The site on this UspA domain-containing protein from Macrostomum lignano poses a mixed chemical problem. It offers an exposed strand edge, whose backbone can accept and donate hydrogen bonds, beside a helix on which nonpolar and charged side chains lie close together. A binder has to cover the oily surface without stranding polar groups. All structures and binding effects described here are computed, not measured.

Target: MSNYNSRRSNSASATRRILIAIDGSEHSGRAVDWYAANMNQSDDELLFVYVVEPPAVSLATRLTRADVTAAYAKAVDKAVDVGHRLAASVREQCNSAGISQTIRFLERMGSKPGPALVEVANEERAGFIVLGSRGQSRVRRTFLGSVSEYVLHHAHRPVCIVPPPQPPSQPEIANQSASNARPDFNSDGNTS

Starting binder, an 88-residue miniprotein: MARVSREVLERLVEAFAEFFRQNGIDVPPLTEEEALALLRRLAEIEPPGEDLRVFSIGPNGRVYIVFTPDGEIFALSREEYEEFVRSR

Predicted complex (target, then binder):
Amino acid sequence: MSNYNSRRSNSASATRRILIAIDGSEHSGRAVDWYAANMNQSDDELLFVYVVEPPAVSLATRLTRADVTAAYAKAVDKAVDVGHRLAASVREQCNSAGISQTIRFLERMGSKPGPALVEVANEERAGFIVLGSRGQSRVRRTFLGSVSEYVLHHAHRPVCIVPPPQPPSQPEIANQSASNARPDFNSDGNTS
Amino acid sequence: MARVSREVLERLVEAFAEFFRQNGIDVPPLTEEEALALLRRLAEIEPPGEDLRVFSIGPNGRVYIVFTPDGEIFALSREEYEEFVRSR
């Protein structure tokens, strides 16, 4: 570990810091797989970020100091338990994908995942952000998740949003005119 | 807590207070004892295998708690954390 030059003279120009947002959903897992298969460089500095949301605290309710400390204890316990499982899962996923460098797994306590991810990206000077189009809390199928939409609009750096697979209701085969040499419209690209 | 300086513990208290304020929660800041209790809960995180684990509270109260592969736990300011990462 200290046997390396801790700073190669040109590593600042070649080393990228990649923030990969995770939340344990299949959407974030797919984003990790996509990064590994399509974007990975062996000297990338990988930062996996999980946002720990504290329990909701009602502003209309009288709060005691015990209520506040209990809310933080609960969030910390979640970071210990869920974060351990996520970090182990990410390491296993990286190993399967041939990503052998060490990584950083960062848990950030934040009330809103989108803003928290952008803050971490700014603090870490991440060059890129990779995330799924949806997360654990998004169940609707017609829009980008609120997290990915927020990050896209506010990060002010390259963002890679990995969508779910194409829906099966629009099969590629309906356009298999590439295998049929048919002229049609204005282009002979059709296989008829 | 031999691994936590009084200075870092004060930063942790400030980080929680700032986080509350920015979320519209108007309560007194944690005492040092309460903040230390939270740090002890985080210290139950198992040391990672080969990887680095980090816990942080944003914004502005940037305290980073770093769990190293050899089982050490550091509570760092943002500047100390940046240097820790740079030196690896």

Mutations are always in the binder, and the residues they contact belong to the target.

## Trial 1: Position 27

Problem: Val27, in a binder loop, packs against target Leu63 and Val68. Is the Val27→Leu variant predicted to gain or lose affinity?

Solution: It gains predicted affinity and becomes the best design so far. Leu27 lies against Leu59 and Tyr72 instead. Its longer side chain may reach this nonpolar patch more easily, though that need not hold in other backgrounds.

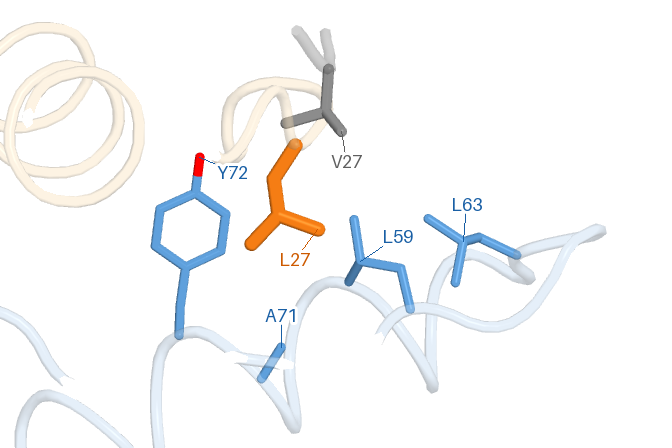
Val27→Leu, with the old binder overlaid on the new pose: old side chain gray, new one orange, and target Leu59, Leu63, Ala71 and Tyr72 blue. Dashes in these pictures mark polar contacts in a single prediction; a bond that most other predictions lack is treated as absent in the text.

## Trial 2: Position 31

Problem: Loop residue Thr31 only grazes target Arg65. Characterise the predicted effect of Thr31→Asp on binding.

Solution: Unfavourable: modelled binding suffers, and the mutation is dropped. Asp31 also just grazes Arg65, so the opposite charges form no salt bridge. The local contacts do not explain the loss.

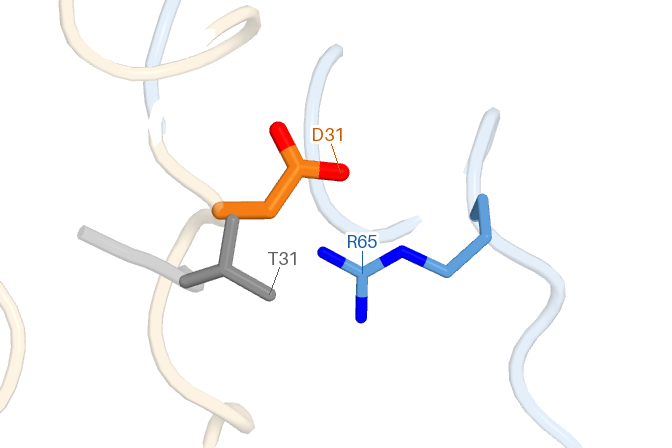
Thr31→Asp beside target Arg65.

## Trial 3: Positions 16 and 45

Problem: Phe16, in the binder's first helix, packs on target Tyr72 and Val76, while loop residue Ile45 brushes His84. Which way does predicted affinity move with Phe16→Val + Ile45→Tyr?

Solution: Downward, so neither is kept. Val16 touches Tyr72 but not Val76, and Tyr45 settles against Val80. Valine may fill too little space, but the tyrosine could equally be responsible.

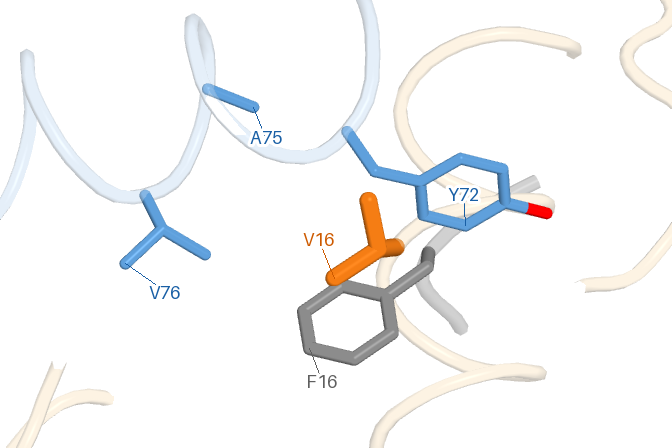
Phe16→Val with target Tyr72, Ala75 and Val76.

## Trial 4: Positions 56 and 67

Problem: Ser56, on the binder's second strand, makes backbone hydrogen bonds with target Glu107 and Met109 and also bonds to Arg108. Phe67, on the third strand, rests on Val80 and His84. Is Ser56→Tyr + Phe67→Met predicted to be a better binder than the best design so far?

Solution: No, it is a poorer one in the model and is set aside. Tyr56 packs on Arg108, Val120 and Glu123 but loses the hydrogen bonds to Met109 and Arg108. Met67 finds no lasting contact. Frayed strand pairing, lost aromatic packing or both could account for this.

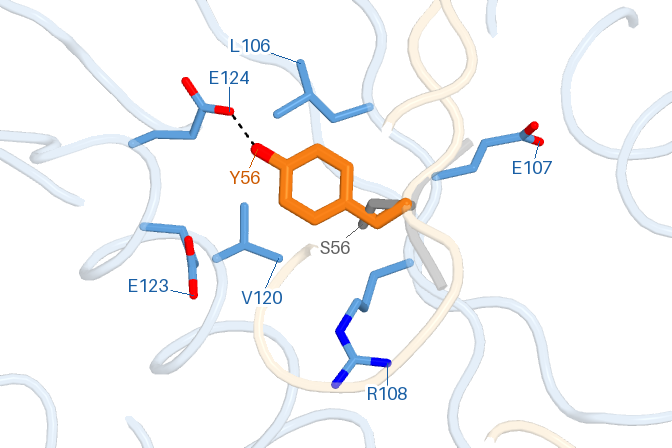
Ser56→Tyr among target Leu106, Glu107, Arg108, Val120, Glu123 and Glu124.

## Trial 5: Positions 23 and 85

Problem: Asn23, in the first helix, touches target Pro54 and hydrogen-bonds to its backbone. Val85, in the third helix, packs on Arg104. Is Asn23→Glu + Val85→His expected to bind worse?

Solution: Yes, predicted binding is worse, and both are discarded. Glu23 trades Pro54 for a hydrogen bond to Ser111, while His85 adds bonds to Arg17 and Arg104. Exposed hydrogen bonds compete with water, so they may not repay the packing lost at Pro54 and elsewhere.

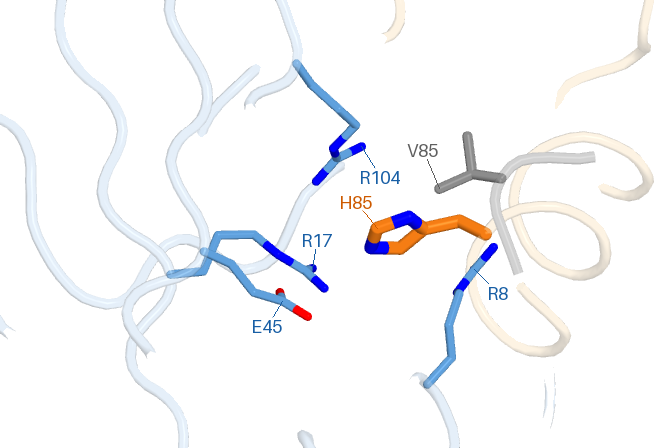
Val85→His with target Arg8, Arg17, Glu45 and Arg104.

## Trial 6: Positions 16 and 53

Problem: Phe16 contacts target Tyr72 and Val76. Arg53, on the second strand, hydrogen-bonds to His84 and lies against His84, Ala87 and Phe105. Does Phe16→Leu + Arg53→Phe give the target a stronger predicted partner?

Solution: Yes, a stronger one in the model, and both mutations enter the best design so far. Leu16 retains only Tyr72, while Phe53 spreads across Gly83, His84, Ala87, Phe105 and Glu107. A flat ring plausibly suits this shallow surface between helix and strand, although the pair does not isolate its contribution.

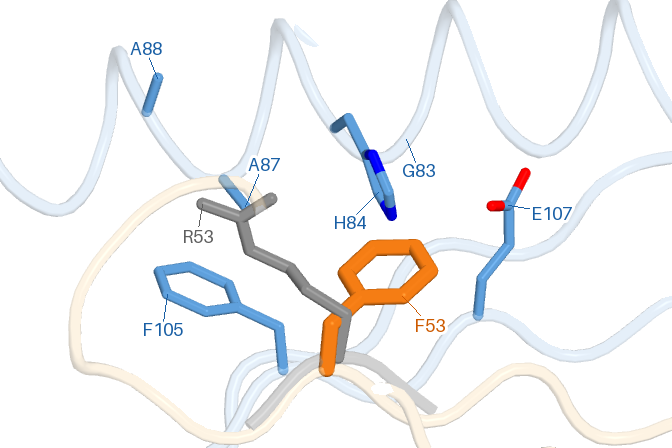
Arg53→Phe with target Gly83, His84, Ala87, Ala88, Phe105 and Glu107.

## Trial 7: Positions 34 and 53

Problem: Glu34, in the second helix, forms a salt bridge with target Arg65 and touches Thr69. Phe53 covers the patch around His84 and Phe105. Does Glu34→Gln + Phe53→Arg gain or lose predicted affinity?

Solution: It loses a great deal of predicted affinity and is rejected. Neutral Gln34 gives up the salt bridge and only skims the target helix. Arg53 pairs with Glu107 and contacts Val80 and His84, but leaves Gly83, Ala87 and Phe105. Both the lost charge pair and the lost ring may matter.

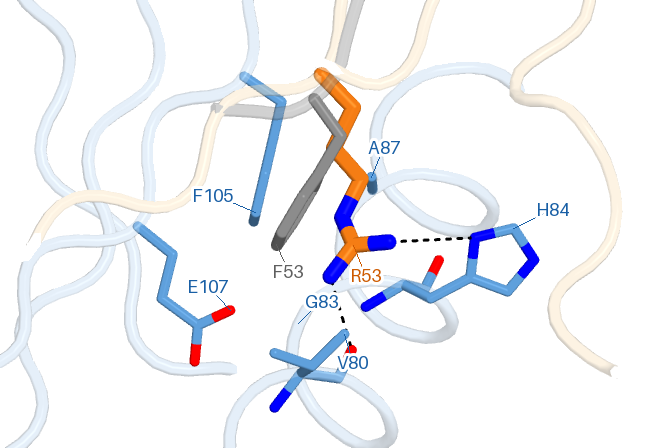
Phe53→Arg with target Val80, Gly83, His84, Ala87, Phe105 and Glu107.

## Trial 8: Positions 16 and 19

Problem: In the first helix, Leu16 touches target Tyr72, and Phe19 touches Glu53, Pro54 and Met109. Characterise the predicted effect of Leu16→Phe + Phe19→Leu.

Solution: Neutral: modelled binding is about the same, and the swap is not adopted. Phe16 regains Val76, and Leu19 packs on Pro54, Met109 and Gly110. Either large hydrophobe seems to serve, unless two effects cancel. This hints that Phe53 supplied the gain in trial 6.

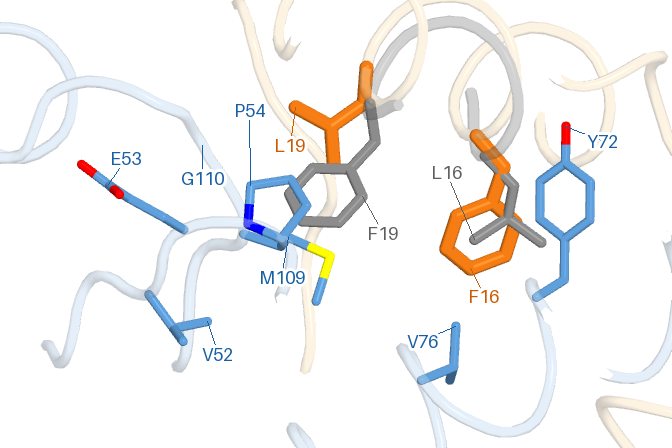
Leu16→Phe + Phe19→Leu with target Val52, Glu53, Pro54, Tyr72, Val76, Met109 and Gly110.

## Trial 9: Positions 16 and 54

Problem: Leu16 rests on target Tyr72. Val54, on the second strand, packs on Arg104 and Leu106 and pairs its backbone with Phe105 and Glu107. Where does predicted affinity go with Leu16→Ala + Val54→Tyr?

Solution: Downward, and neither is carried forward. Both new residues keep the old partners, while binder Phe20 and Leu27 shift their packing. Alanine may leave a gap, or tyrosine may crowd the strand; the contacts cannot decide.

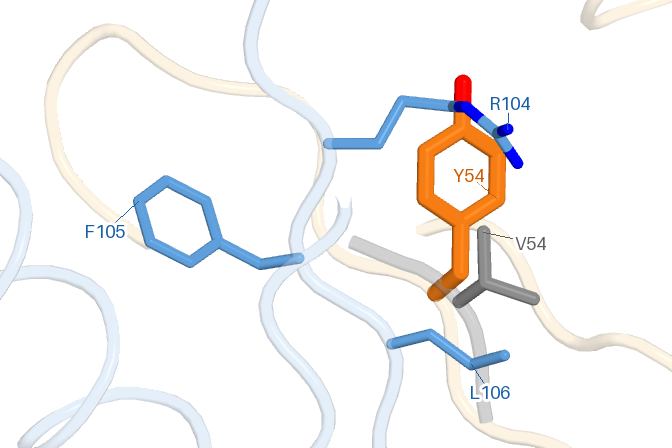
Val54→Tyr over target Arg104, Phe105 and Leu106.

## Trial 10: Positions 16 and 41

Problem: Leu16 packs on target Tyr72, and Arg41, in the second helix, forms a salt bridge with Asp77. Is Leu16→Arg + Arg41→Lys predicted to be the better binder?

Solution: No, it is far poorer in the model and is dropped. Arg16 keeps Tyr72 and hydrogen-bonds to Thr69, but brings positive charge close to target Arg65. Lys41 hardly reaches Asp77. Repulsion and the broken salt bridge are both plausible causes.

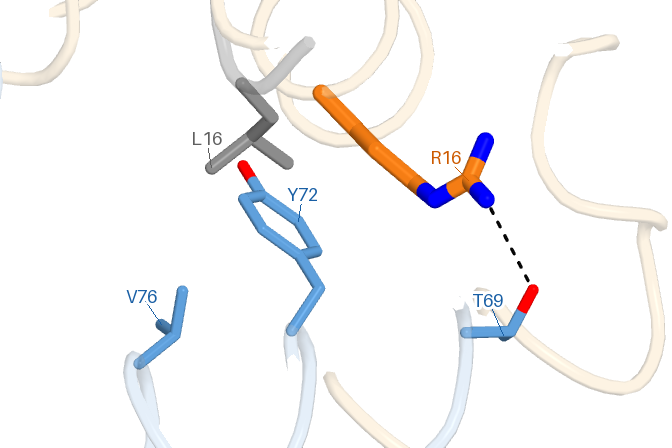
Leu16→Arg with target Thr69, Tyr72 and Val76.

## Trial 11: Position 22

Problem: Gln22, in the first helix, makes only glancing contact with target Gly110. Is Gln22→Glu expected to bind worse?

Solution: No, about equally by prediction, so Gln22 stays. Glu22 merely brushes Ser111, and its charge probably remains in water at the rim of the interface.

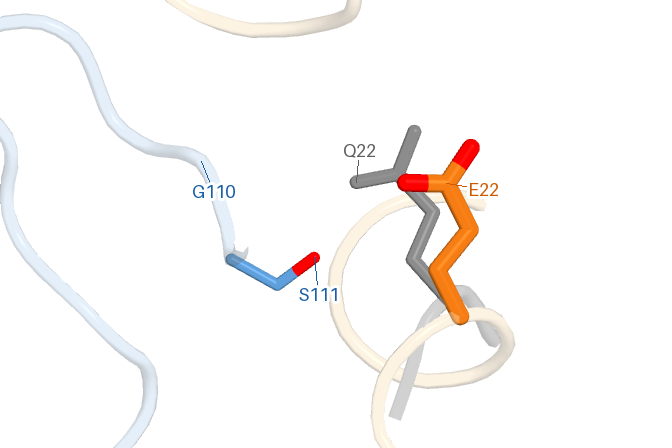
Gln22→Glu near target Gly110 and Ser111.

## Trial 12: Positions 23 and 54

Problem: Asn23 touches target Pro54, while binder Val54 pairs with the target strand and packs on Arg104 and Leu106. Does Asn23→Asp + Val54→Ile make a stronger predicted partner?

Solution: No, an equivalent one in the model, and it is not taken up. Both residues keep their contacts. Aspartate resembles asparagine in shape, and isoleucine shares valine's strand-friendly branching, which may explain the tolerance.

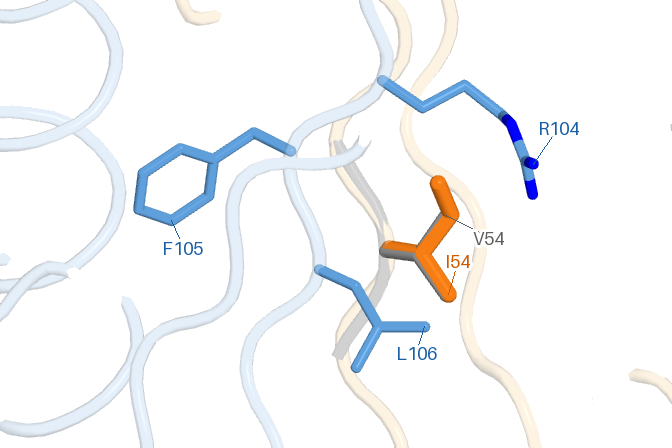
Val54→Ile over target Arg104, Phe105 and Leu106.

## Trial 13: Positions 27 and 46

Problem: Leu27 packs on target Leu59, Ala71 and Tyr72, and loop residue Glu46 grazes His84. Does Leu27→Met + Glu46→Lys gain or lose predicted affinity?

Solution: Neither; predicted affinity is essentially unchanged, and the best design so far stands. Met27 covers the same residues, as suits a similarly sized hydrophobe, and Lys46 remains peripheral.

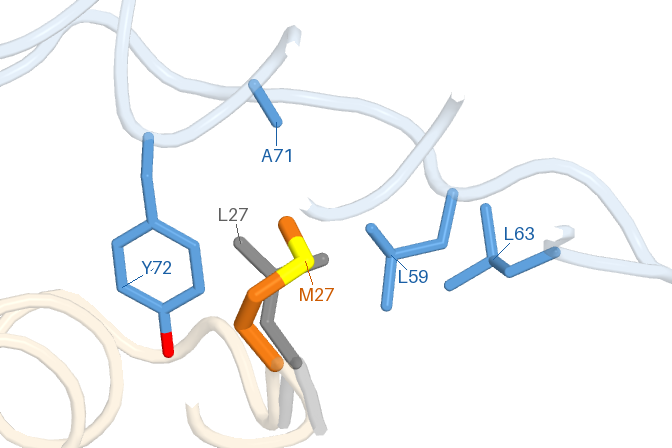
Leu27→Met with target Leu59, Leu63, Ala71 and Tyr72.

## Trial 14: Positions 17 and 45

Problem: Ala17, in the first helix, skims target Tyr72, and Ile45 skims Val80 and His84. Characterise the predicted effect of Ala17→Gly + Ile45→Asn.

Solution: Neutral: computed binding hardly changes, and neither is kept. Gly17 stays at the fringe of Tyr72 and Asn45 at the fringe of Val80. There was apparently little packing to lose.

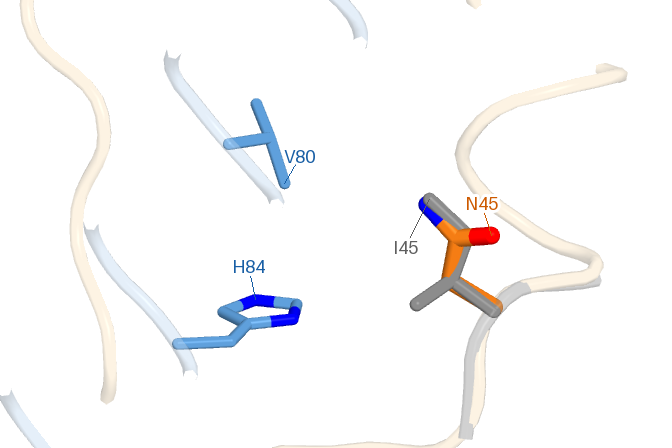
Ile45→Asn near target Val80 and His84.

## Trial 15: Position 85

Problem: Val85 lies against target Arg104. Which way does predicted affinity move with Val85→Leu?

Solution: It stays about level, so Val85 remains. Leu85 packs on the same arginine, and its extra carbon finds no new partner.

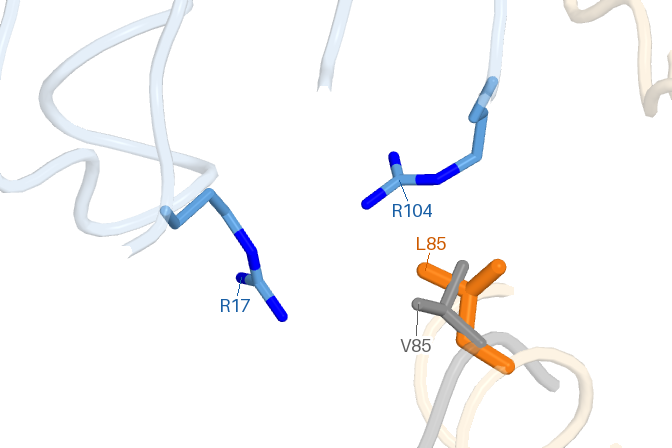
Val85→Leu with target Arg17 and Arg104.

## Trial 16: Position 46

Problem: Glu46 is in faint contact with target His84. Is Glu46→Lys alone predicted to make a better binder?

Solution: No, the two are on par in the model, and Glu46 stays. Lys46 is just as loosely engaged, so charge seems unimportant here. This also suggests that Met27 was neutral by itself in trial 13.

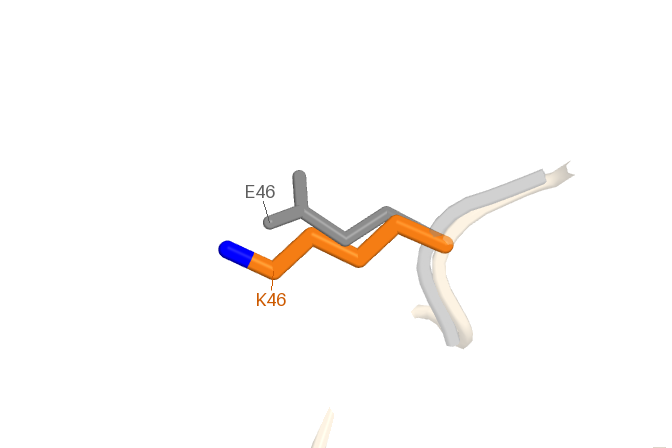
Glu46→Lys, with no target residue close enough to be drawn.

## Trial 17: Position 27

Problem: Leu27 sits on target Leu59, Ala71 and Tyr72. Is Leu27→Val expected to bind worse?

Solution: No, predicted binding is about equal, and Leu27 is retained. Val27 packs on Leu59, Val68 and Tyr72 and makes a backbone hydrogen bond to Tyr72. Valine now reaches the residues that leucine gained in trial 1, so that earlier advantage may depend on the surrounding sequence and pose.

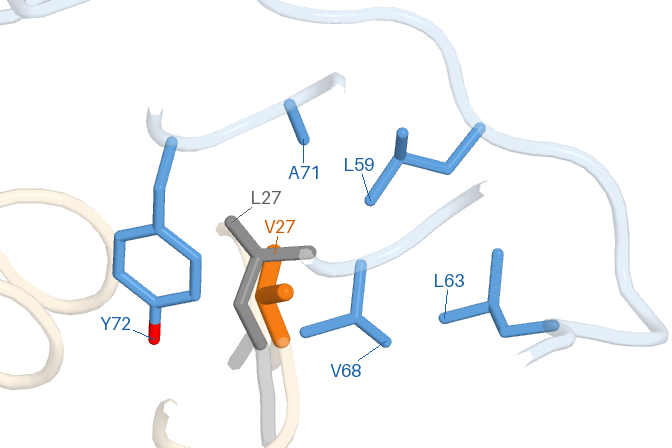
Leu27→Val with target Leu59, Leu63, Val68, Ala71 and Tyr72.

## What the target asks of a binder

The best design overall comes from trial 6. It carries Phe16→Leu + Val27→Leu + Arg53→Phe and is predicted to bind better than the starting binder.

Final binder: MARVSREVLERLVEALAEFFRQNGIDLPPLTEEEALALLRRLAEIEPPGEDLFVFSIGPNGRVYIVFTPDGEIFALSREEYEEFVRSR

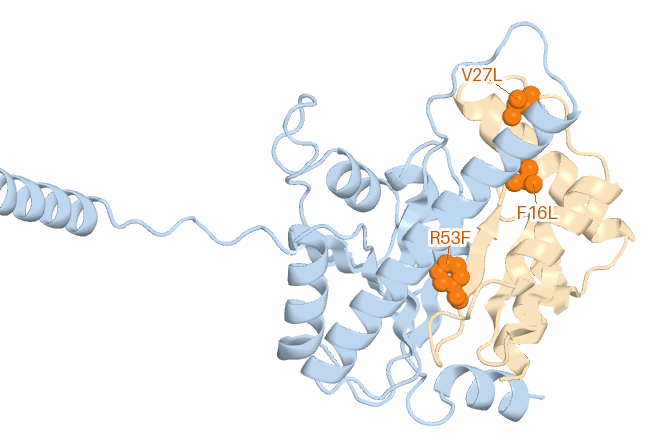
The final complex, with the target pale blue, the binder pale orange and the side chains that differ from the start as orange spheres.

The predictions favor a binder strand, residues 52 to 56, whose backbone pairs with target Phe105, Glu107 and Met109. Along it they favor phenylalanine at 53 against His84, Ala87 and Phe105, valine or isoleucine at 54, and serine at 56. Binder Phe55 and Phe67 add aromatic packing around target Val80.

Around target Tyr72, Leu59 and Pro54, they favor nonpolar side chains: leucine or phenylalanine at binder positions 16 and 19, and leucine, methionine or valine at 27. They also favor keeping the salt bridges from binder Glu34 to target Arg65 and from binder Arg41 to target Asp77, since each was lost in a variant with far weaker predicted binding.

Binder positions 17, 22 and 46 tolerate the changes tried, as do Asn45 and Leu85. The predictions argue against aspartate at 31 and, less certainly because these came in pairs, against small or positively charged residues at 16, arginine at 53 and tyrosine at 54 or 56.